The target is a DUF3304 domain-containing protein from Novosphingobium endophyticum, and the sequence here may be just one domain of it.

Target sequence: MLPVAAFLGSSIPAGACIPPTMDVVNRISSVIVEGEFVISDGGAGAGYIVPKRVKKGKRLTRYEVRWDPHEEEKLQSHEIDCMVSIPESGTSEIFYLFRNSNKMFNIIGRAGR

Starting binder, a 75-residue minibinder: QRRLITTITDADVAALIRGDPPQRVRTRAAARRFVARAYRRLRARGEAGEYQAFILLMYDGDDISYNVLLVRNSA

Predicted starting complex, target first:
């Protein structure tokens, strides 16, 4: 019995986003850290990660994180990869961080463990 | 990065696809247009499936800008 995969010609589904592959995320991450995420100012898109284990990159006391706090501006185009959702404050996970020029980080991947 | 892209040109799109150092745009909408324009060119070349896009918020004091990256799926 063949599984009938309804590949509608690989036509682009409206409103869908394509999450980044972990190969790309691993490659461009400057830091990979297991730790606790804390929101310091959710309205300004600010928080930090307290590390438990640094898997890649330099160990810091904490990693300052910024994001766009306006959720209604989330990705709508089927041609643009999904942005990572921001976790709840207190969440402990593996975080994949991209360092920008202001010693701030963007979360570009998450892995629950 | 005091230089911002205010009008996206074909040269800017080519530079983004080449992976040149990030260029900044002022708004998320402009970043989305930048990515969309780049993907339109990549799709015309049959290469859209080989790239992933990131729009990364950047704060510099009170100034907000968006860095746009296109990264190849396979190095």

The site on the target includes a nonpolar patch formed by P20, V24, I28, F98 and I108. Polar T21, R27, N100 and N106 also belong to it, as does a charge-rich stretch from R66 to E79. The binder faces these mainly with its second and third strands and its second helix. All structures and changes in binding below are computed, and none has been confirmed by measurement.

Trial 1 replaces Q with L at position 1, F with Y at 54 and R with Y at 72. The binder's Q1 has no lasting contact, F54 rests on the target's P20, V24 and I28, and R72 makes a backbone hydrogen bond to target R27. This binder is predicted to underperform the running best, which is still the starting design. No reliable pose emerges. A hydroxyl at 54 may be costly to bury among nonpolar groups, though the three replacements cannot be separated.

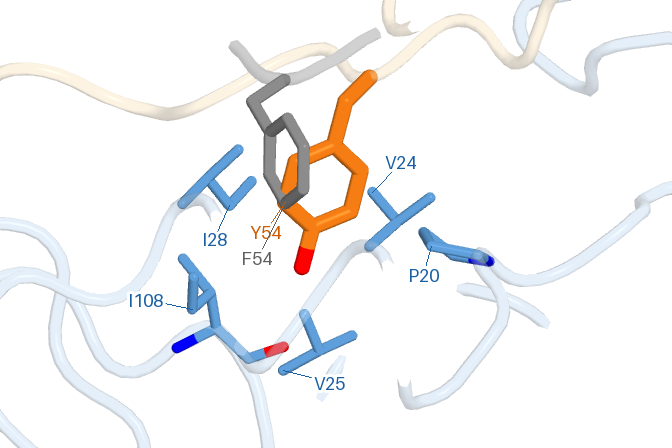
F to Y at position 54 near target P20, V24 and I28, with the old side chain gray, the new one orange and target residues blue. Only one of the repeated predictions is pictured each time, with dashes for its possible hydrogen bonds; the description keeps to bonds found in a majority of the models.

Trial 2 changes L to F at position 56 and Y to K at 66. The leucine lies against target F98, and the tyrosine hydrogen-bonds to target D68. The binder bearing both is expected to stick far worse than the running best. The model cannot place it with confidence. Lysine could in principle pair with aspartate, but it may lack the shape that positions tyrosine's hydroxyl.

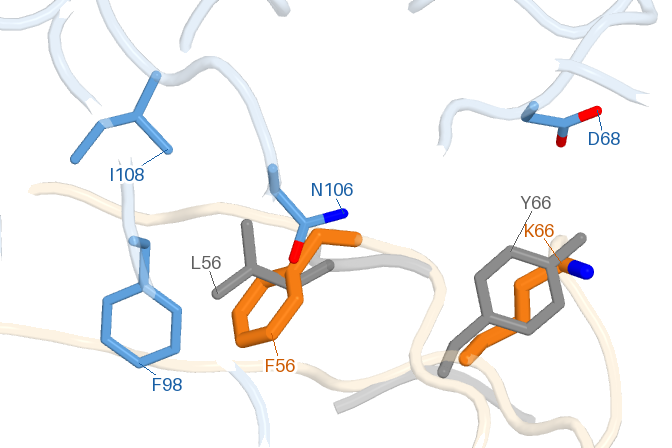
L to F at position 56 and Y to K at 66, laid onto the earlier pose near target D68 and F98.

Trial 3 combines F to Y at position 54, on the target's nonpolar patch, with Y to F at 66, the partner of target D68. Binding is expected to decrease relative to the running best. Again the pose is uncertain. One hydroxyl is added in greasy surroundings and another removed from a hydrogen bond, and either could be responsible.

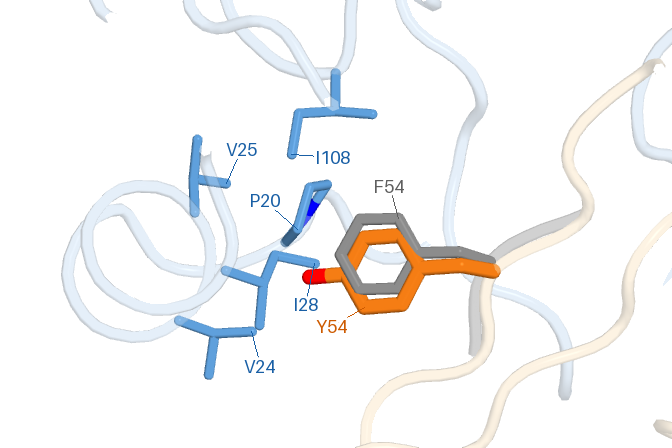
F to Y at position 54, laid onto the earlier pose near target P20, V24 and I28.

Trial 4 changes L to V at position 57 and M to N at 58. The leucine touches the target's W67 and D68 and bonds through its backbone to N106, while the methionine only grazes target S101. Owing to this pair, the modelled complex strengthens, and both replacements carry forward. In a shifted pose, V57 keeps the target's W67 and N106 and adds a backbone bond to its N100, which the new asparagine also touches. Binder Y59 moves its hydrogen bond from the target backbone at A44 to that at W67. Valine favors strands, and the two smaller side chains may let this one settle more snugly.

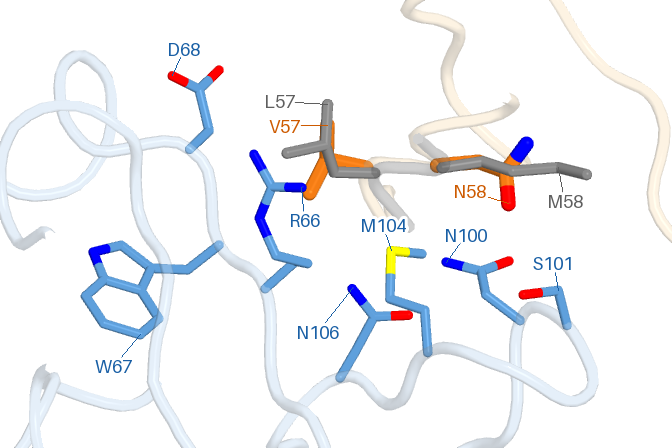
L to V at position 57 and M to N at 58, with target W67, N100 and N106.

Trial 5 changes L to I at position 56 and N to W at 67. The leucine now touches target F98, N106 and I108, and the asparagine hydrogen-bonds to target N100. The resulting binder is predicted to underperform the running best by a wide margin. Both new residues reach target F98, but isoleucine loses N106, and binder positions 57, 58 and 67 all part from target N100. Disturbing that polar cluster probably costs more than the tryptophan's packing returns.

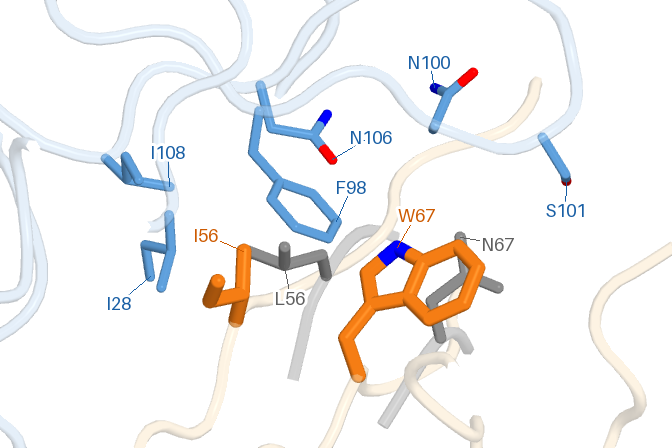
L to I at position 56 and N to W at 67, with target F98, N100 and I108.

Trial 6 changes L to Y at position 56, N to D at 58 and N to T at 67. The leucine sits on target F98, N106 and I108, and both asparagines meet target N100. This variant is expected to stick about as well as the running best, and it is not kept. Tyrosine retains the leucine's partners, aspartate adds a hydrogen bond to target S101, and threonine preserves the bond to N100 while touching F98. Evidently position 56 can hold a ring, at least in this company.

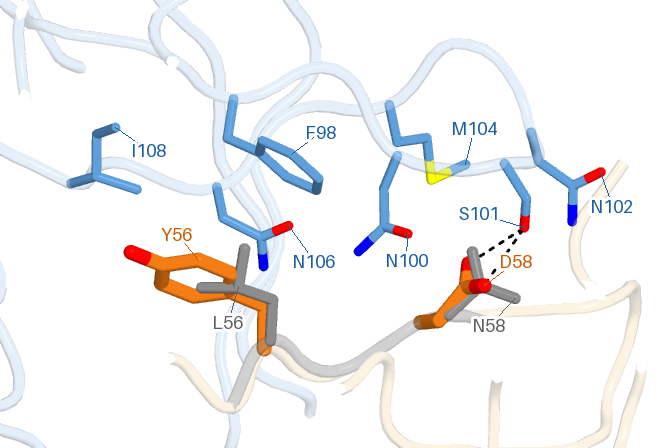
L to Y at position 56 and N to D at 58, with target F98, N100 and S101.

Trial 7 changes P to E at position 21, A to G at 31 and N to K at 73. The first two have no stable contacts, and the asparagine just brushes target V24 and R27. With these replacements, binding is expected to increase, and all three join the running best. The lysine packs against target V24, plausibly through its long carbon chain. The pose also shifts, bringing binder R28 to target L75 and binder R32 to target K74 and Q76. Positions 21 and 31 still touch nothing steadily but could contribute indirectly.

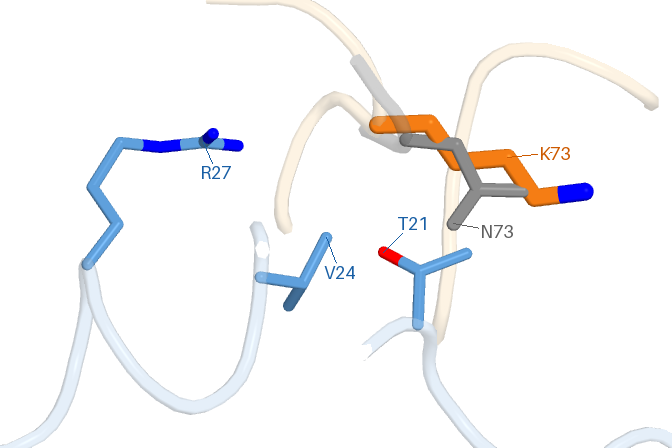
N to K at position 73, with target T21, V24 and R27.

Trial 8 changes L to Y at position 56 and Y to E at 59. The leucine contacts target F98 and I108. The tyrosine lies on target R66 and W67, with hydrogen bonds to W67's backbone and to N102. The complex is predicted to weaken sharply. Glutamate forms a salt bridge with target R66 but loses W67 and N102, and the binder's helix gives up contacts with target K74 and L75. Since tyrosine at 56 is tolerated in trial 6, suspicion falls mainly on position 59.

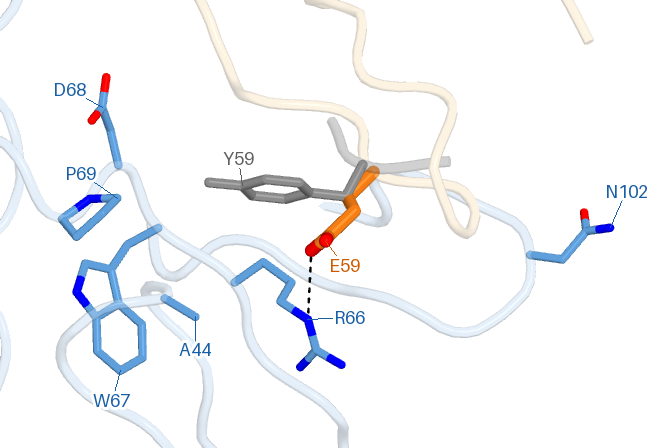
Y to E at position 59, with target R66, W67 and N102.

Trial 9 changes V to N at position 57 and R to H at 72. The valine packs against target W67 and D68, and the two backbones bond to target N106 and R27 respectively. The binder with these replacements is predicted to underperform the running best. Both backbone bonds survive, and asparagine finds target E71, but the packing at 57 disappears, as does binder Y66's bond to target D68. A nonpolar neighbor probably suits the target's tryptophan better.

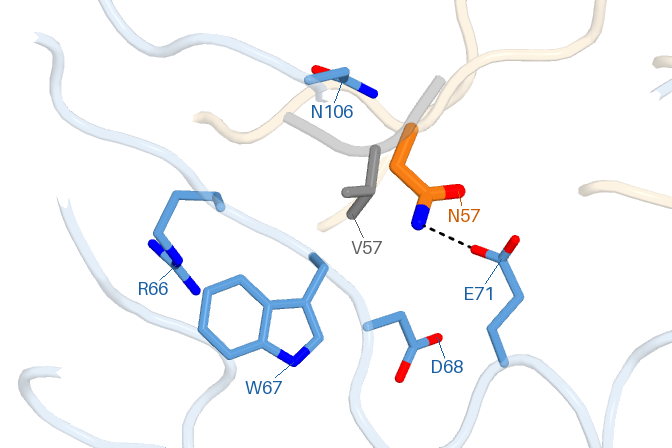
V to N at position 57, with target W67, D68 and E71.

Trial 10 changes Y to E at position 59, which lies on target R66 and W67, and L to Q at 69, which lies on target F98. This binder is expected to stick worse than the running best. Glutamate again pairs with target R66 and abandons W67, while glutamine scarcely reaches F98. The salt bridge seems a poor exchange for close packing on the target's aromatic rings.

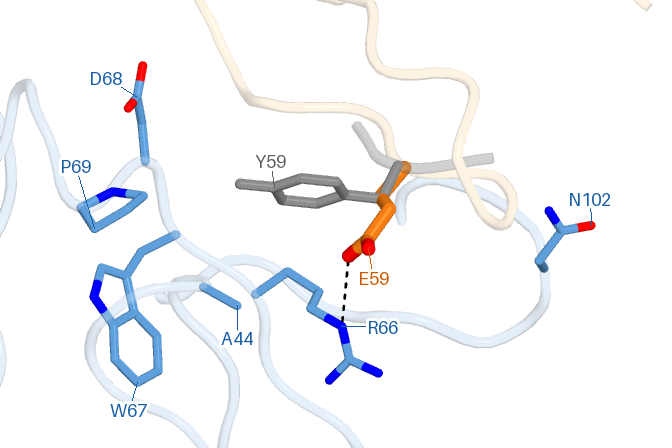
Y to E at position 59, with target R66, W67 and D68.

Trial 11 changes Q to E at position 1, which skims target S101, and L to I at 56, which contacts target F98 and I108. Binding is expected to fall far below that of the running best. The glutamate has no steady partner, and isoleucine trades target I108 for N106. Binder V57 loses target W67, and binder Y66 loses its bond to D68. Together with trial 5, this suggests that branching close to the backbone at 56 unsettles the strand.

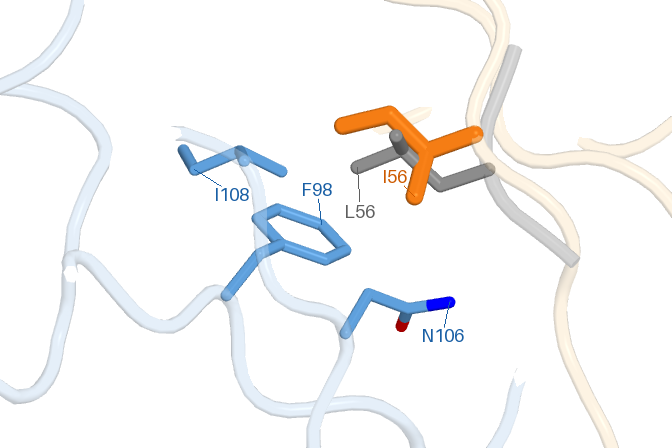
L to I at position 56, with target F98, N106 and I108.

Trial 12 changes L to Y at position 4, N to D at 58 and A to E at 75. The leucine has no regular partner, the asparagine touches target N100, and the alanine is at the fringe of target R27. The complex is predicted to hold about as before, so the running best stays. Aspartate adds hydrogen bonds to target S101, while the other two gain nothing. Lost helix contacts with target K74 and L75 may offset the new bonds.

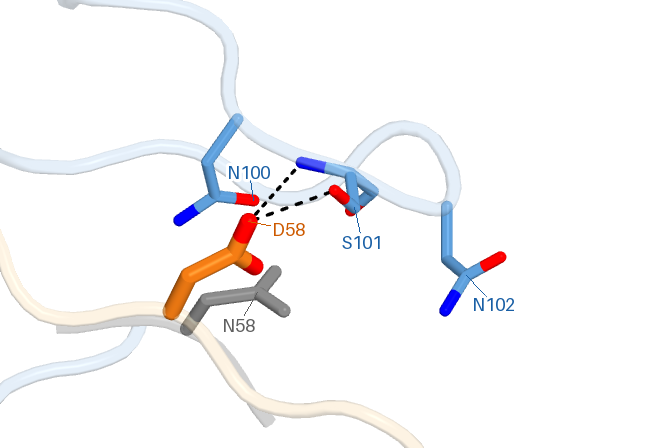
N to D at position 58, with target N100, S101 and N102.

Trial 13 changes V to R at position 57 and I to G at 64. Both old residues pack against target D68, and the valine also against W67. The variant is predicted to underperform the running best. Arginine forms a salt bridge with target D68 but approaches the like-charged K74 and leaves W67, and glycine makes no steady contact. Repulsion and lost packing may both contribute.

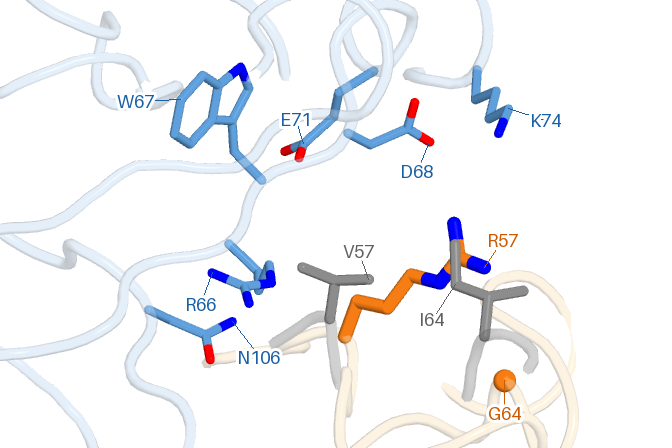
V to R at position 57 and I to G at 64, with target W67, D68 and K74.

Trial 14 changes Q to N at position 52 and A to S at 53. The glutamine touches target P20 and hydrogen-bonds to the backbone of P19 and T21, while the alanine has no consistent contact. The binder bearing both is expected to stick better, and it becomes the running best. Asparagine keeps target P20 and the T21 bond and adds packing on V24, while serine stays out of contact. Binder K73 gains target T21, and binder R28 a salt bridge with target E79. The shorter amide may allow a closer fit, though serine's share is unknown.

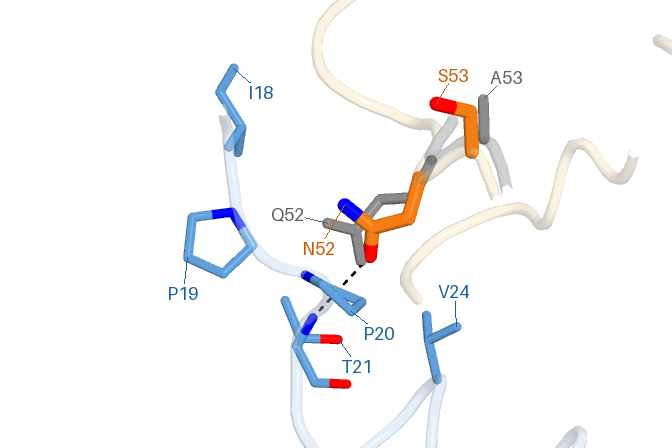
Q to N at position 52 and A to S at 53, with target P20, T21 and V24.

Trial 15 changes R to V at position 28 and F to R at 54. The arginine makes salt bridges with target E71 and E79 and touches K74 and L75, and the phenylalanine covers target P20, V24 and I28. Binding is expected to drop steeply relative to the running best. No trustworthy pose results. The likely trouble is twofold: charge is removed beside acidic residues and introduced over a nonpolar patch.

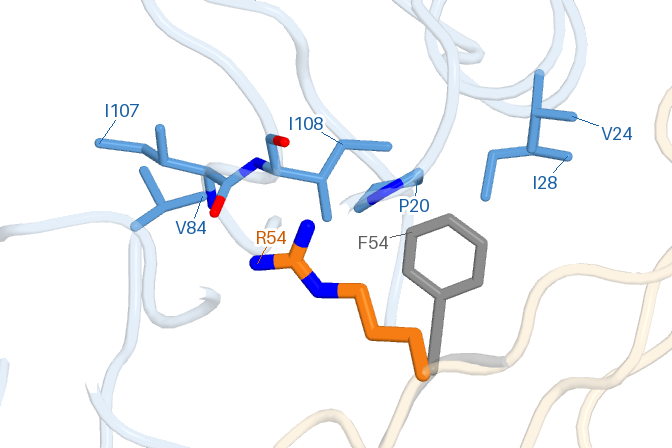
F to R at position 54, laid onto the earlier pose near target P20, V24 and I28.

Trial 16 changes L to R at position 56, G to W at 61 and Y to F at 66. The leucine contacts target F98 and I108, the glycine has no fixed partner, and the tyrosine hydrogen-bonds to target D68 and K74. The modelled complex weakens greatly. Its arrangement is uncertain, but a charge against nonpolar residues and a missing hydroxyl are both plausible causes.

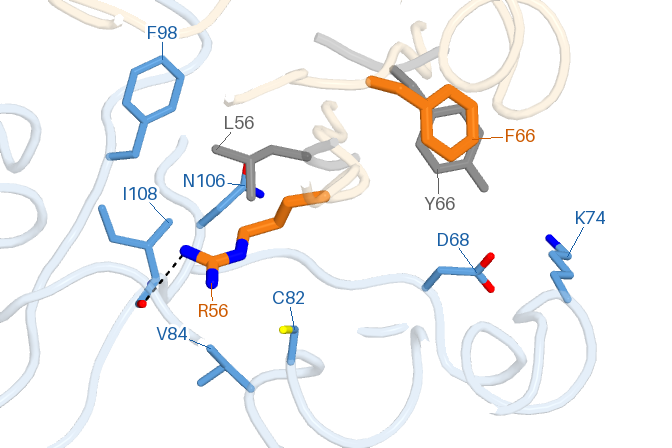
L to R at position 56 and Y to F at 66, with target D68, K74, F98 and I108.

Trial 17 changes L to R at position 56, Y to S at 59 and K to Y at 73. On the target, the leucine meets F98 and I108, the tyrosine R66 and W67, and the lysine T21, V24 and R27. This binder is predicted to trail the running best badly. With no dependable pose, the cause is unclear, although arginine at 56 recurs and serine is probably too small to replace the ring at 59.

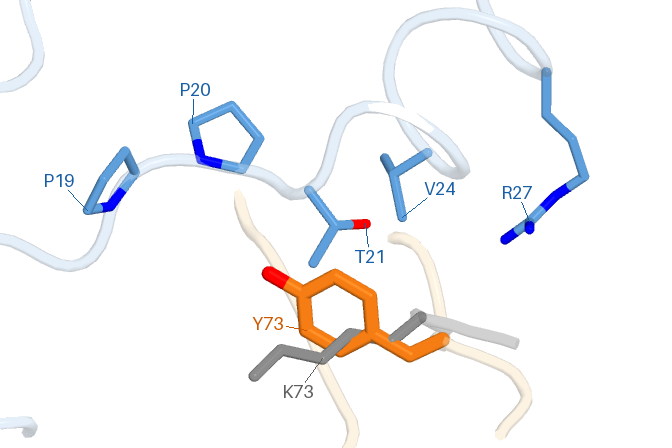
K to Y at position 73, laid onto the earlier pose near target T21, V24 and R27.

The best design overall comes from trial 14 and retains the replacements of trials 4 and 7. It is predicted to bind far better than the starting design, with a confidently modelled interface.

Final sequence: QRRLITTITDADVAALIRGDEPQRVRTRAAGRRFVARAYRRLRARGEAGEYNSFILVNYDGDDISYNVLLVRKSA

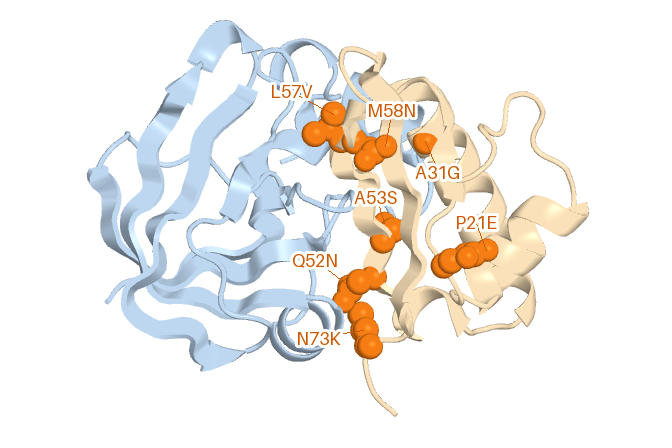
The whole final complex, with the target pale blue, the binder pale orange and side chains that differ from the start as orange spheres.

The predictions favor a binder with a nonpolar center: F54 and V71 over the target's V24 and I28, and L56 and L69 on its F98. Beside that center, they favor a compact valine at 57 and a tyrosine at 59 against target W67, and a tyrosine at 66 offering its hydroxyl to target D68 and K74. Backbone bonds from binder 57 to target N106, and from 72 and 73 to target R27, appear to anchor the strands. At the edges, the preferred binder has a short amide at 52, asparagine or aspartate at 58, lysine at 73, and arginines at 28 and 32 facing target E79.

The predictions argue against tyrosine or arginine at 54, isoleucine or arginine at 56, polar side chains at 57, and losing either tyrosine at 59 or 66. They also discourage trading close packing for a new salt bridge. Because every trial combines replacements, each preference for a single position remains an inference.